Designing a minibinder against a tail length tape-measure protein

The site on this tail length tape-measure protein is mostly helical, with nonpolar side chains lying among lysines and acidic residues. A binder has to cover the greasy surface while leaving the neighboring charged and polar groups with water or a suitable partner.

Target sequence: MLNITSKYPDQMPDGSAVGTKVIIDGTGEHAGWHIPLNMPSNAMSMDQSELIKIAEEQIQMALNPGRTLAEKFAKLQETLESADKANQDKVDNAVAEMTLLITSTLGSIGSV

Starting binder, 88 residues: SYPEKLFEEVKRNPSVGTIKEVLEILAKDLDRYEDALKRVVRYLVRRDSEAQINLLSATDEVIPKLSEDKMRRLLRIVFNTFRADMSN

Structure prediction before any mutation:
């Protein structure tokens, strides 16, 4: 099991924050694992579950950048496909509205 | 130069934070900055795998801040650039 055992601000000598130092230690089957990570300054305000999520992402990117790239690419591709579908639905709705307008106009012409 | 200044910042520091700031500026005014945006994206795609990952991470953070039209155009620029690079 991997746990965050230390979190502290990474500061310039003048006290300005440049980031957050996070240390992960392992227990059980991961006993002896010690992983120091650098995170953004806002990590100081994050809870344990958020920090573990960010840590897992950083570790995966270091160990398997090809998989990380593929996963991020796939997520953005789904976003684009959803946006393209929404745009096509808008076009289809506009065509349907025009068809109803044309049909009602022709129907009016055909009545007495 | 304002677009040149932004490009130099990306070259100096291709972090997710820097890329996000630059993409947000350029993608919000694509009528003016489309060529500048393509230049930034092309550089990052061609640089290395870390820059490619940072570009995708920054893109994912920027798209909720854009209109649907700007989001679609940004994503198409990113994907077309990757596709063109893979073909070479």
């Amino acid at each position: 099991m991997l746990n965050i055992t230390s979190k502290y601000p990474d500061q310039m000598p003048d006290g300005s924050a440049v980031g957050t130092k996070v240390i992960i230690d392992g227990t059980g089957e991961h006993a002896g694992w010690h992983i120091p990570l650098n995170m953004p300054s806002n990590a100081m305000s994050m809870d344990q579950s958020e920090l573990i999520k960010i840590a897992e992402e950083q570790i995966q990117m270091a160990l398997n950048p090809g998989r990380t790239l593929a996963e991020k690419f796939a997520k953005l591709q789904e976003t684009l496909e959803s946006a393209d579908k929404a745009n096509q639905d808008k076009v289809d709705n506009a065509v349907a509205e025009m068809t109803l307008l044309i049909t009602s106009t022709l129907g009016s012409i055909g009545s007495v | 130069s304002y677009p040149e200044k932004l490009f130099e910042e990306v070259k100096r520091n291709p972090s997710v934070g820097t890329i996000k700031e630059v993409l947000e500026i350029l993608a919000k005014d694509l009528d003016r900055y489309e060529d500048a945006l393509k230049r930034v994206v092309r550089y990052l795609v061609r640089r290395d795998s870390e820059a490619q990952i940072n570009l995708l991470s920054a893109t994912d953070e920027v798209i909720p801040k854009l209109s649907e039209d700007k989001m679609r155009r940004l994503l198409r620029i990113v994907f077309n650039t990757f596709r063109a690079d893979m073909s070479n």

All structures and binding changes here are computed, reflecting how a model judges each variant's interface, and none is measured. Each step mutates the baseline, the best design so far, and is compared with it. At the start, the binder meets the target through its helices 4 and 5.

1. What happens when binder helix 5 takes R72M and L75R? Result: The variant is a poorer predicted binder, and the baseline stays. Binder R72 lies against target L80, A83 and N87 and forms a salt bridge with D84, while binder L75 rests on target L76 and L80. The variant cannot be placed with confidence, so its contacts are unknown. Methionine cannot keep the salt bridge, and arginine brings a charge toward the target's leucines; either could be responsible.

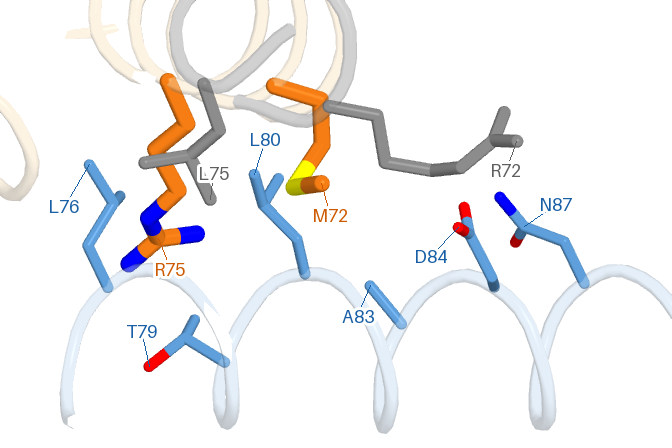
Binder mutations L75R and R72M are shown near target L76, L80, A83 and D84, with old side chains in gray, new ones in orange and target residues in blue. Throughout, dashed lines are the polar contacts of just the one model drawn; the description keeps to bonds found in a majority of the models.

2. How does the design respond to D60A in helix 4 together with R72Q? Result: The pair is expected to reduce affinity and is set aside. In the baseline, binder D60 touches target K75 and L76 and pairs its charge with K75, much as binder R72 does with target D84. No reliable arrangement emerges for the variant. Neutral side chains can form neither salt bridge, a plausible cause, though the two losses cannot be weighed separately.

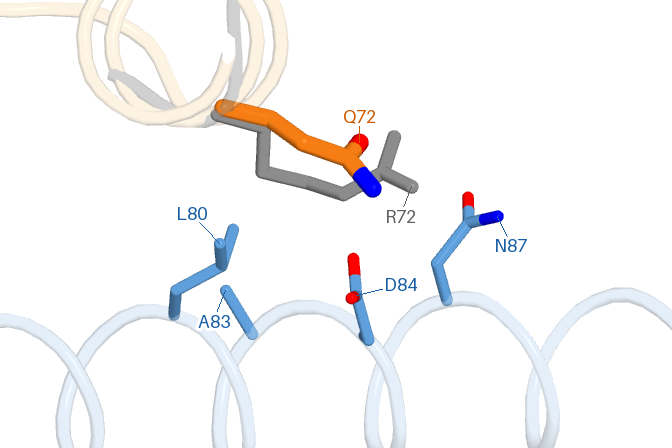
R72Q is shown near target L80, A83, D84 and N87, with the variant laid onto the earlier design's pose.

3. What does L56H, in helix 4, do on its own? Result: It is expected to hurt binding, so leucine remains. Binder L56 nestles among target L69, F73, L76 and K72, whose long side chain is hydrocarbon up to its tip. With histidine, the model finds no convincing complex. A flat, polar ring probably suits this oily patch less well than a branched hydrocarbon.

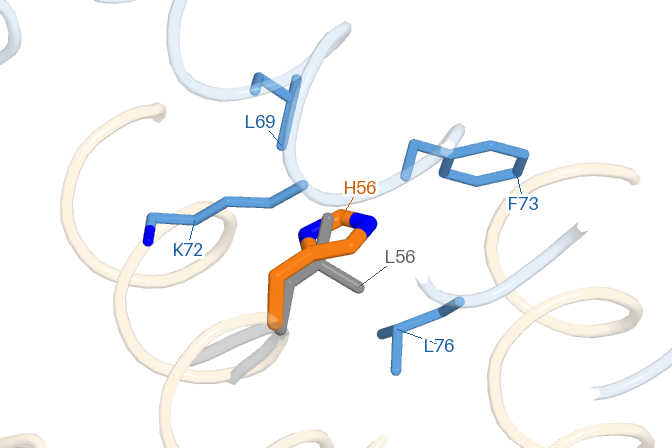
L56H is shown among target L69, K72, F73 and L76, with the variant laid onto the earlier design's pose.

4. What is the effect of L56Y with its neighbor S57G? Result: This is a poorer predicted binder, and the baseline holds. The mutations replace the leucine in that nonpolar patch and the binder serine that hydrogen-bonds to target K72, and the variant's position is uncertain. Tyrosine may be too bulky or too polar here, but glycine also removes a hydroxyl and tends to loosen helices, so neither can be singled out.

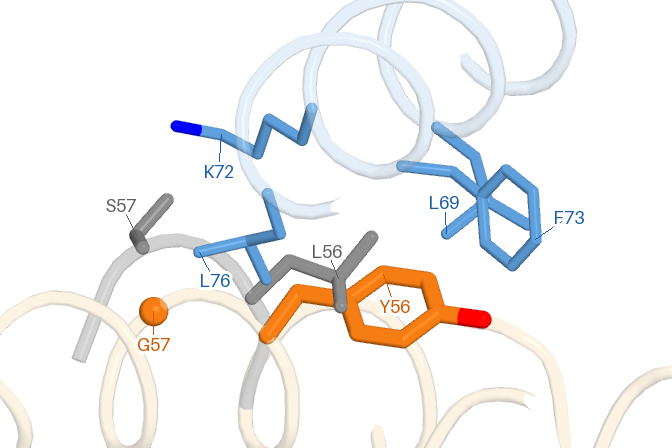
L56Y and S57G are shown beside target L69, K72, F73 and L76.

5. How do E68N and F82Y, at opposite ends of helix 5, change things? Result: Predicted binding is about the same, and neither is kept. Binder position 68 trades a salt bridge with target K90 for a hydrogen bond to the backbone of target A83. At binder position 82, phenylalanine touches target L69 and F73, whereas tyrosine keeps only F73. The changes may each be minor, or they may offset one another.

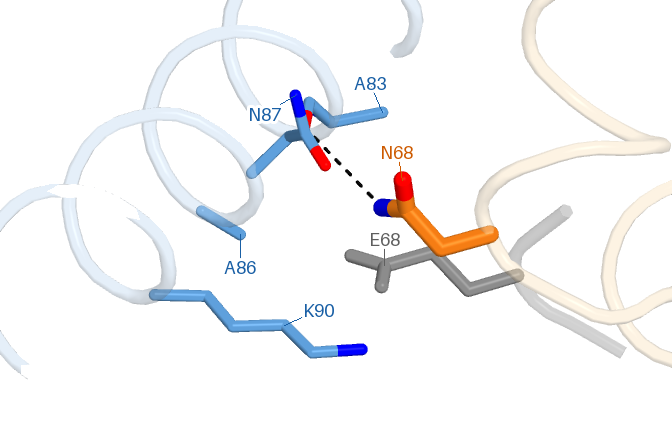
E68N is shown near target A83, A86, N87 and K90.

6. What follows from E68Q alone? Result: Affinity is expected to be essentially unchanged, and the baseline stands. Binder Q68 gives up the salt bridge and only grazes target A83, A86 and K90. This suggests that the charge pair contributes little, perhaps because it lies at the edge of the interface, where water competes for both partners.

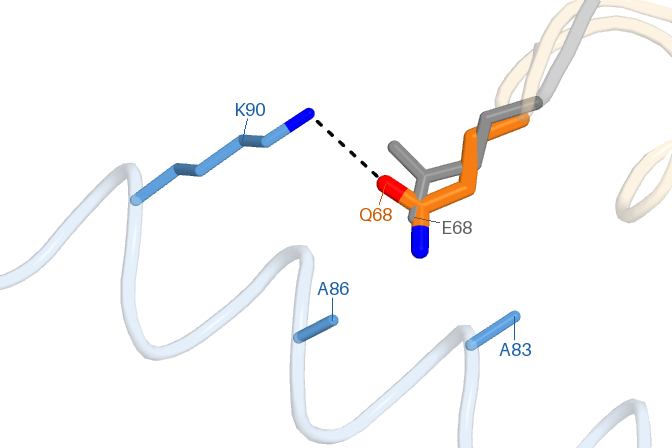
E68Q is shown near target A83, A86 and K90.

7. How does the binder fare with G17D in helix 2 and S49T in helix 4? Result: The combination is expected to enhance affinity and becomes the baseline. Binder G17 has no consistent contact with the target, and aspartate there just brushes target P40. Binder residue 49 skims target P65 as either serine or threonine. These faint contacts do not explain the gain, and it cannot be assigned to one mutation.

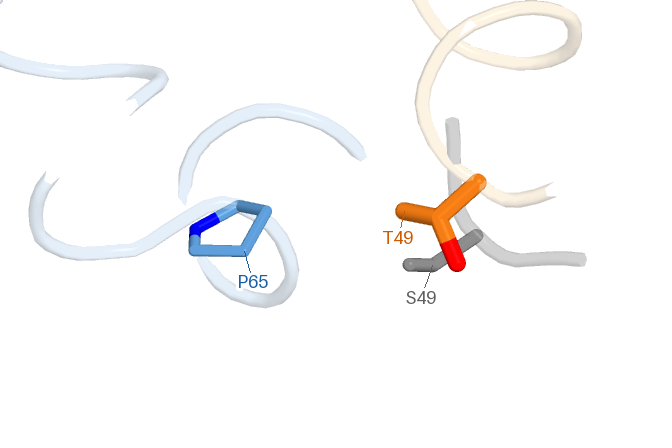
S49T is shown beside target P65.

8. What do the adjacent helix 4 mutations Q52L and I53R bring? Result: They are expected to hurt binding severely and are dropped. Binder Q52 makes only glancing contact with target L69, but binder I53 is surrounded by target M61, P65, T68, L69 and K72. The variant has no trustworthy placement. An arginine among largely nonpolar groups and next to a lysine is the likelier culprit, although Q52L is not tested separately.

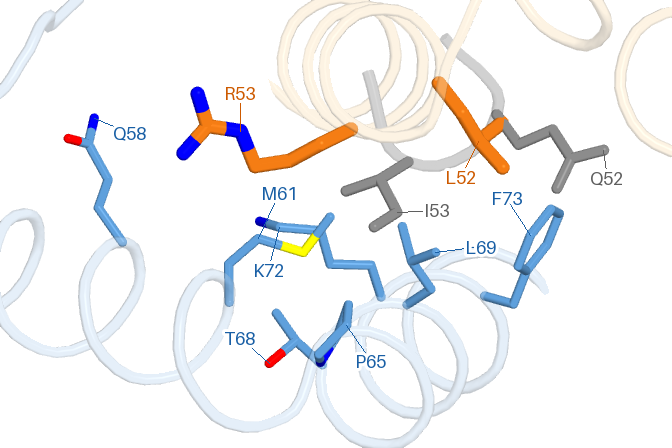
I53R and Q52L are shown near target M61, P65, T68, L69 and K72.

9. What does E68N do by itself on the current baseline? Result: It makes no appreciable difference to predicted binding and is not adopted. Asparagine again replaces the salt bridge to target K90 with a hydrogen bond to the target A83 backbone, and binder L75 gains contact with target T79. Together with step 6, this implies that binder position 68 does not need its charge.

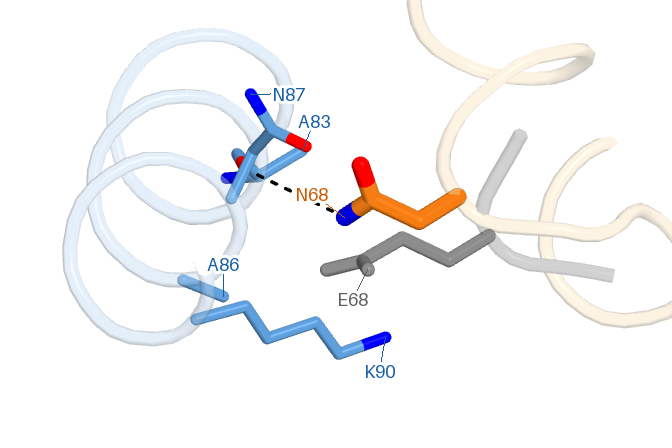
E68N is shown with target A83, A86, N87 and K90.

10. What is the outcome of combining L56D with R76E in helix 5? Result: The variant is a far poorer predicted binder, so the baseline is retained. Binder L56 occupies the patch around target F73, while binder R76 leans on target L80 and forms a salt bridge with D84. The model cannot settle on a complex for the variant. Both mutations look costly: one would bury a carboxylate in nonpolar surroundings, and the other would set a negative charge against target D84.

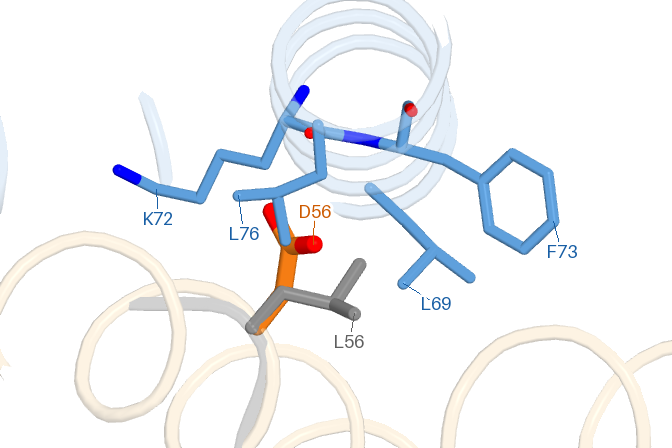
L56D is shown among target L69, K72, F73 and L76, with the variant laid onto the earlier design's pose.

11. How do the aromatic substitutions D17F and T49W perform? Result: They are expected to reduce affinity, and neither is carried forward. Binder F17 loses the aspartate's light touch on target P40. Binder W49 presses against target M61 and P65, where threonine only skims P65. Added contact thus does not guarantee a better design; the loss of aspartate or the bulk of tryptophan may outweigh it.

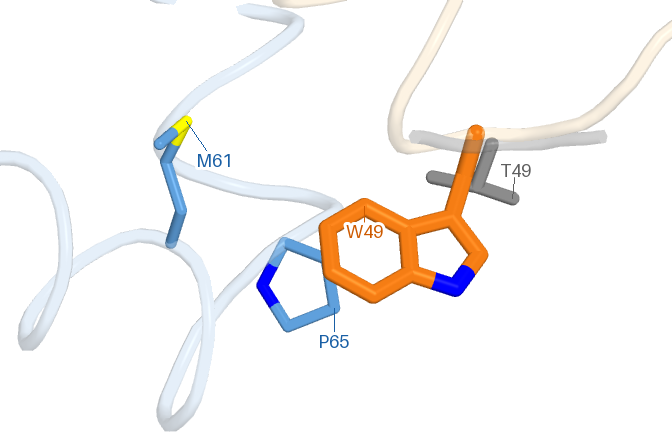
T49W is shown beside target M61 and P65.

12. What happens with D17M and R72L? Result: A poorer predicted binder emerges, leaving the baseline in place. Binder M17 makes no lasting target contact. Binder L72 keeps target A83 but loses L80, N87 and the D84 salt bridge, while binder S57 gains packing against target K72. Every variant lacking binder R72 has fared worse, which suggests that its reach and charge matter, although each carries a second mutation.

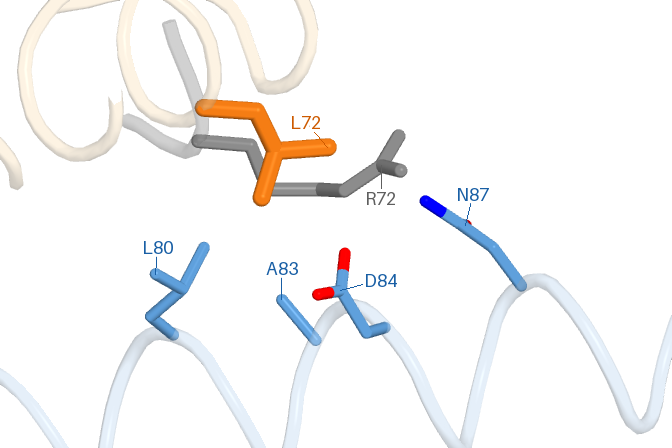
R72L is shown near target L80, A83, D84 and N87.

13. How does the interface take D60W together with L75Y? Result: The pair is expected to reduce affinity sharply and is discarded. Binder D60 pairs with target K75 and touches L76, and binder L75 sits on target L76 and L80. The variant's binding mode is unresolved. Large rings on both sides of target L76 may crowd the helices apart, and tryptophan also forfeits the salt bridge.

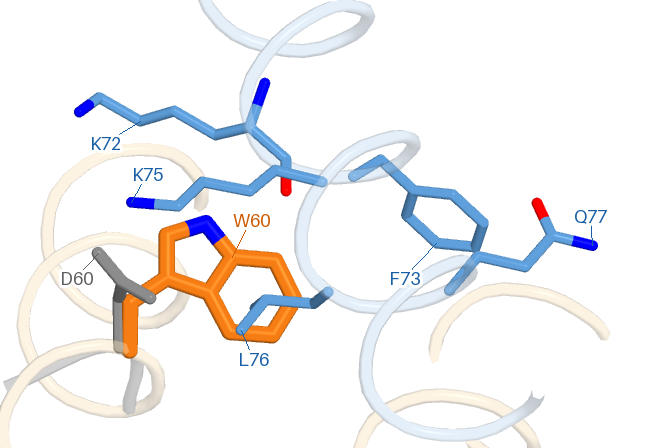
D60W is shown near target K72, F73, K75, L76 and Q77, with the variant laid onto the earlier design's pose.

14. What does the single mutation I53F do? Result: It is expected to help binding, and this design is the new baseline. Binder F53 keeps target M61, T68 and K72, and L69 for now, while letting go of P65 and reaching E57 and Q58. In helix 2, binder V16 now rests on target P40, and binder D17 hydrogen-bonds to target S41, including its backbone. Meanwhile binder L56 loses target L69, binder S57 loses its hydrogen bond to target K72, and binder D60 stops packing against target K75. The larger nonpolar ring seems to reseat the binder and bring helix 2 into play.

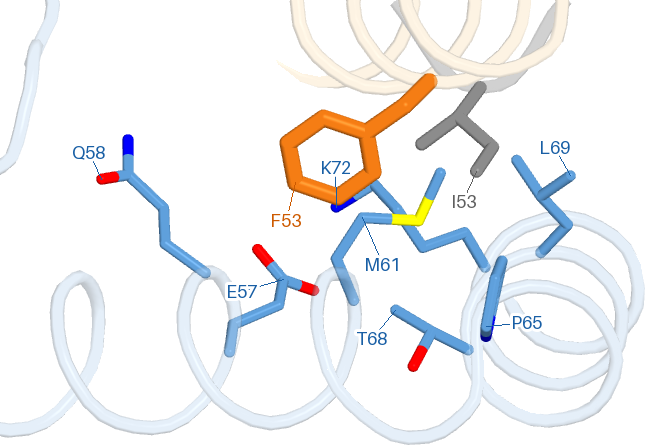
I53F is shown among target E57, Q58, M61, P65, T68, L69 and K72.

15. What comes of F53M together with F82L? Result: The design is a much poorer predicted binder, and the baseline is unchanged. The mutations remove the binder ring that spans target E57, Q58, M61, T68, L69 and K72 and the one that meets target F73. No dependable complex is obtained. Both replacements are hydrophobic, so size and shape probably matter too, though the blame cannot be divided.

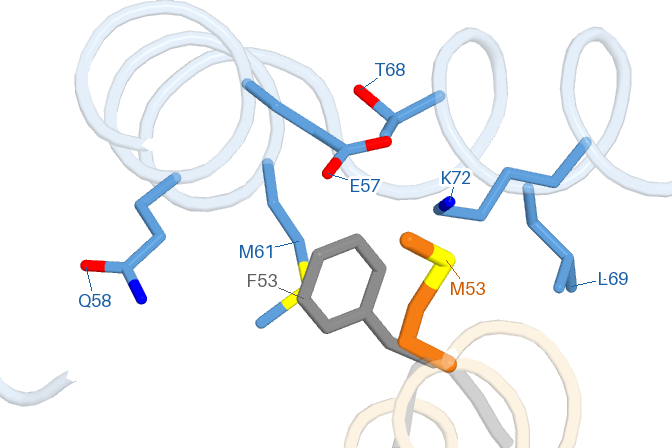
F53M is shown among target E57, Q58, M61, T68, L69 and K72.

16. How do F79L and F82Y act together in helix 5? Result: The variant is a better predicted binder and takes over as the baseline. Binder L79 retains target F73, L76 and Q77 but releases L80, and binder Y82 stays on target F73. Binder R83 now lies against target F73 and hydrogen-bonds to Q77, while binder I63 loses target T79. The smaller leucine may let the end of the helix settle closer. F82Y brings no evident gain in step 5, but that involves another background and partner, so the credit stays with the pair.

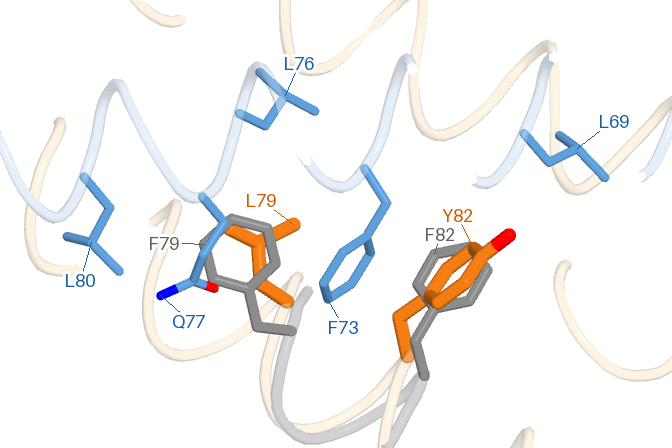
F79L and F82Y are shown beside target L69, F73, L76, Q77 and L80.

17. What is the effect of E50V and F53H in helix 4? Result: They are expected to hurt binding and are not kept. Binder E50 has only a faint contact with target M61, which valine loses. Binder H53 holds target M61 and K72 but not E57, Q58 or T68. Binder D60 regains packing on target K75, yet binder V16 and D17 leave target P40, and D17 loses its hydrogen bond to the S41 backbone. The smaller, more polar ring may undo the seating seen in step 14, though E50V could contribute.

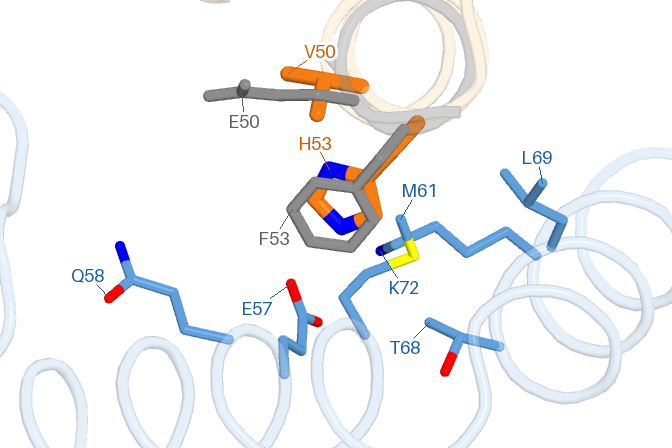
F53H and E50V are shown near target E57, Q58, M61, T68, L69 and K72.

The best design overall comes from step 16 and carries G17D, S49T, I53F, F79L and F82Y. It is a far better predicted binder than the starting design, and its interface is modelled with confidence.

Final binder: SYPEKLFEEVKRNPSVDTIKEVLEILAKDLDRYEDALKRVVRYLVRRDTEAQFNLLSATDEVIPKLSEDKMRRLLRIVLNTYRADMSN

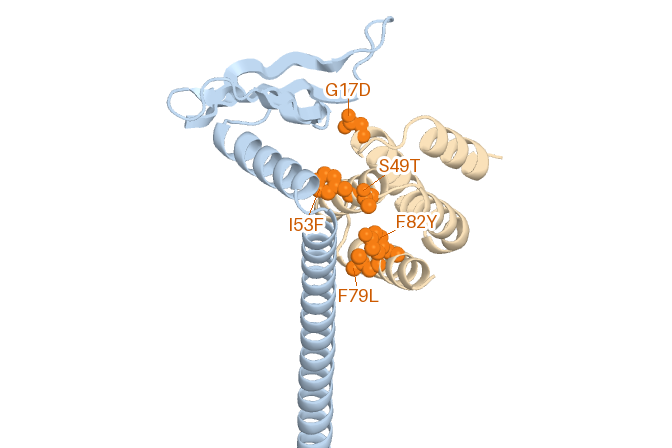
The whole final complex is shown with the target in pale blue, the binder in pale orange and side chains that differ from the start as orange spheres.

For this target, the predictions favor a well-fitted nonpolar core. Binder position 53 does best with phenylalanine against target M61, T68 and K72, and position 56 with leucine against target K72, F73 and L76. Leucines at binder positions 75 and 79 also cover target L76, and an aromatic residue at binder position 82 meets target F73.

Around that core, the favored designs keep binder R72 and R76 paired with target D84, binder D17 hydrogen-bonded to target S41, and binder R83 to target Q77. They also retain binder D60, although it ends up simply packing on target L76. Most of this evidence comes from paired mutations or contacts alone. Binder position 68 tolerates neutral amides.

The predictions argue against charged or polar side chains at binder positions 53 and 56, against removing the arginines that face target D84, and against bulky rings at binder positions 60 and 75 together.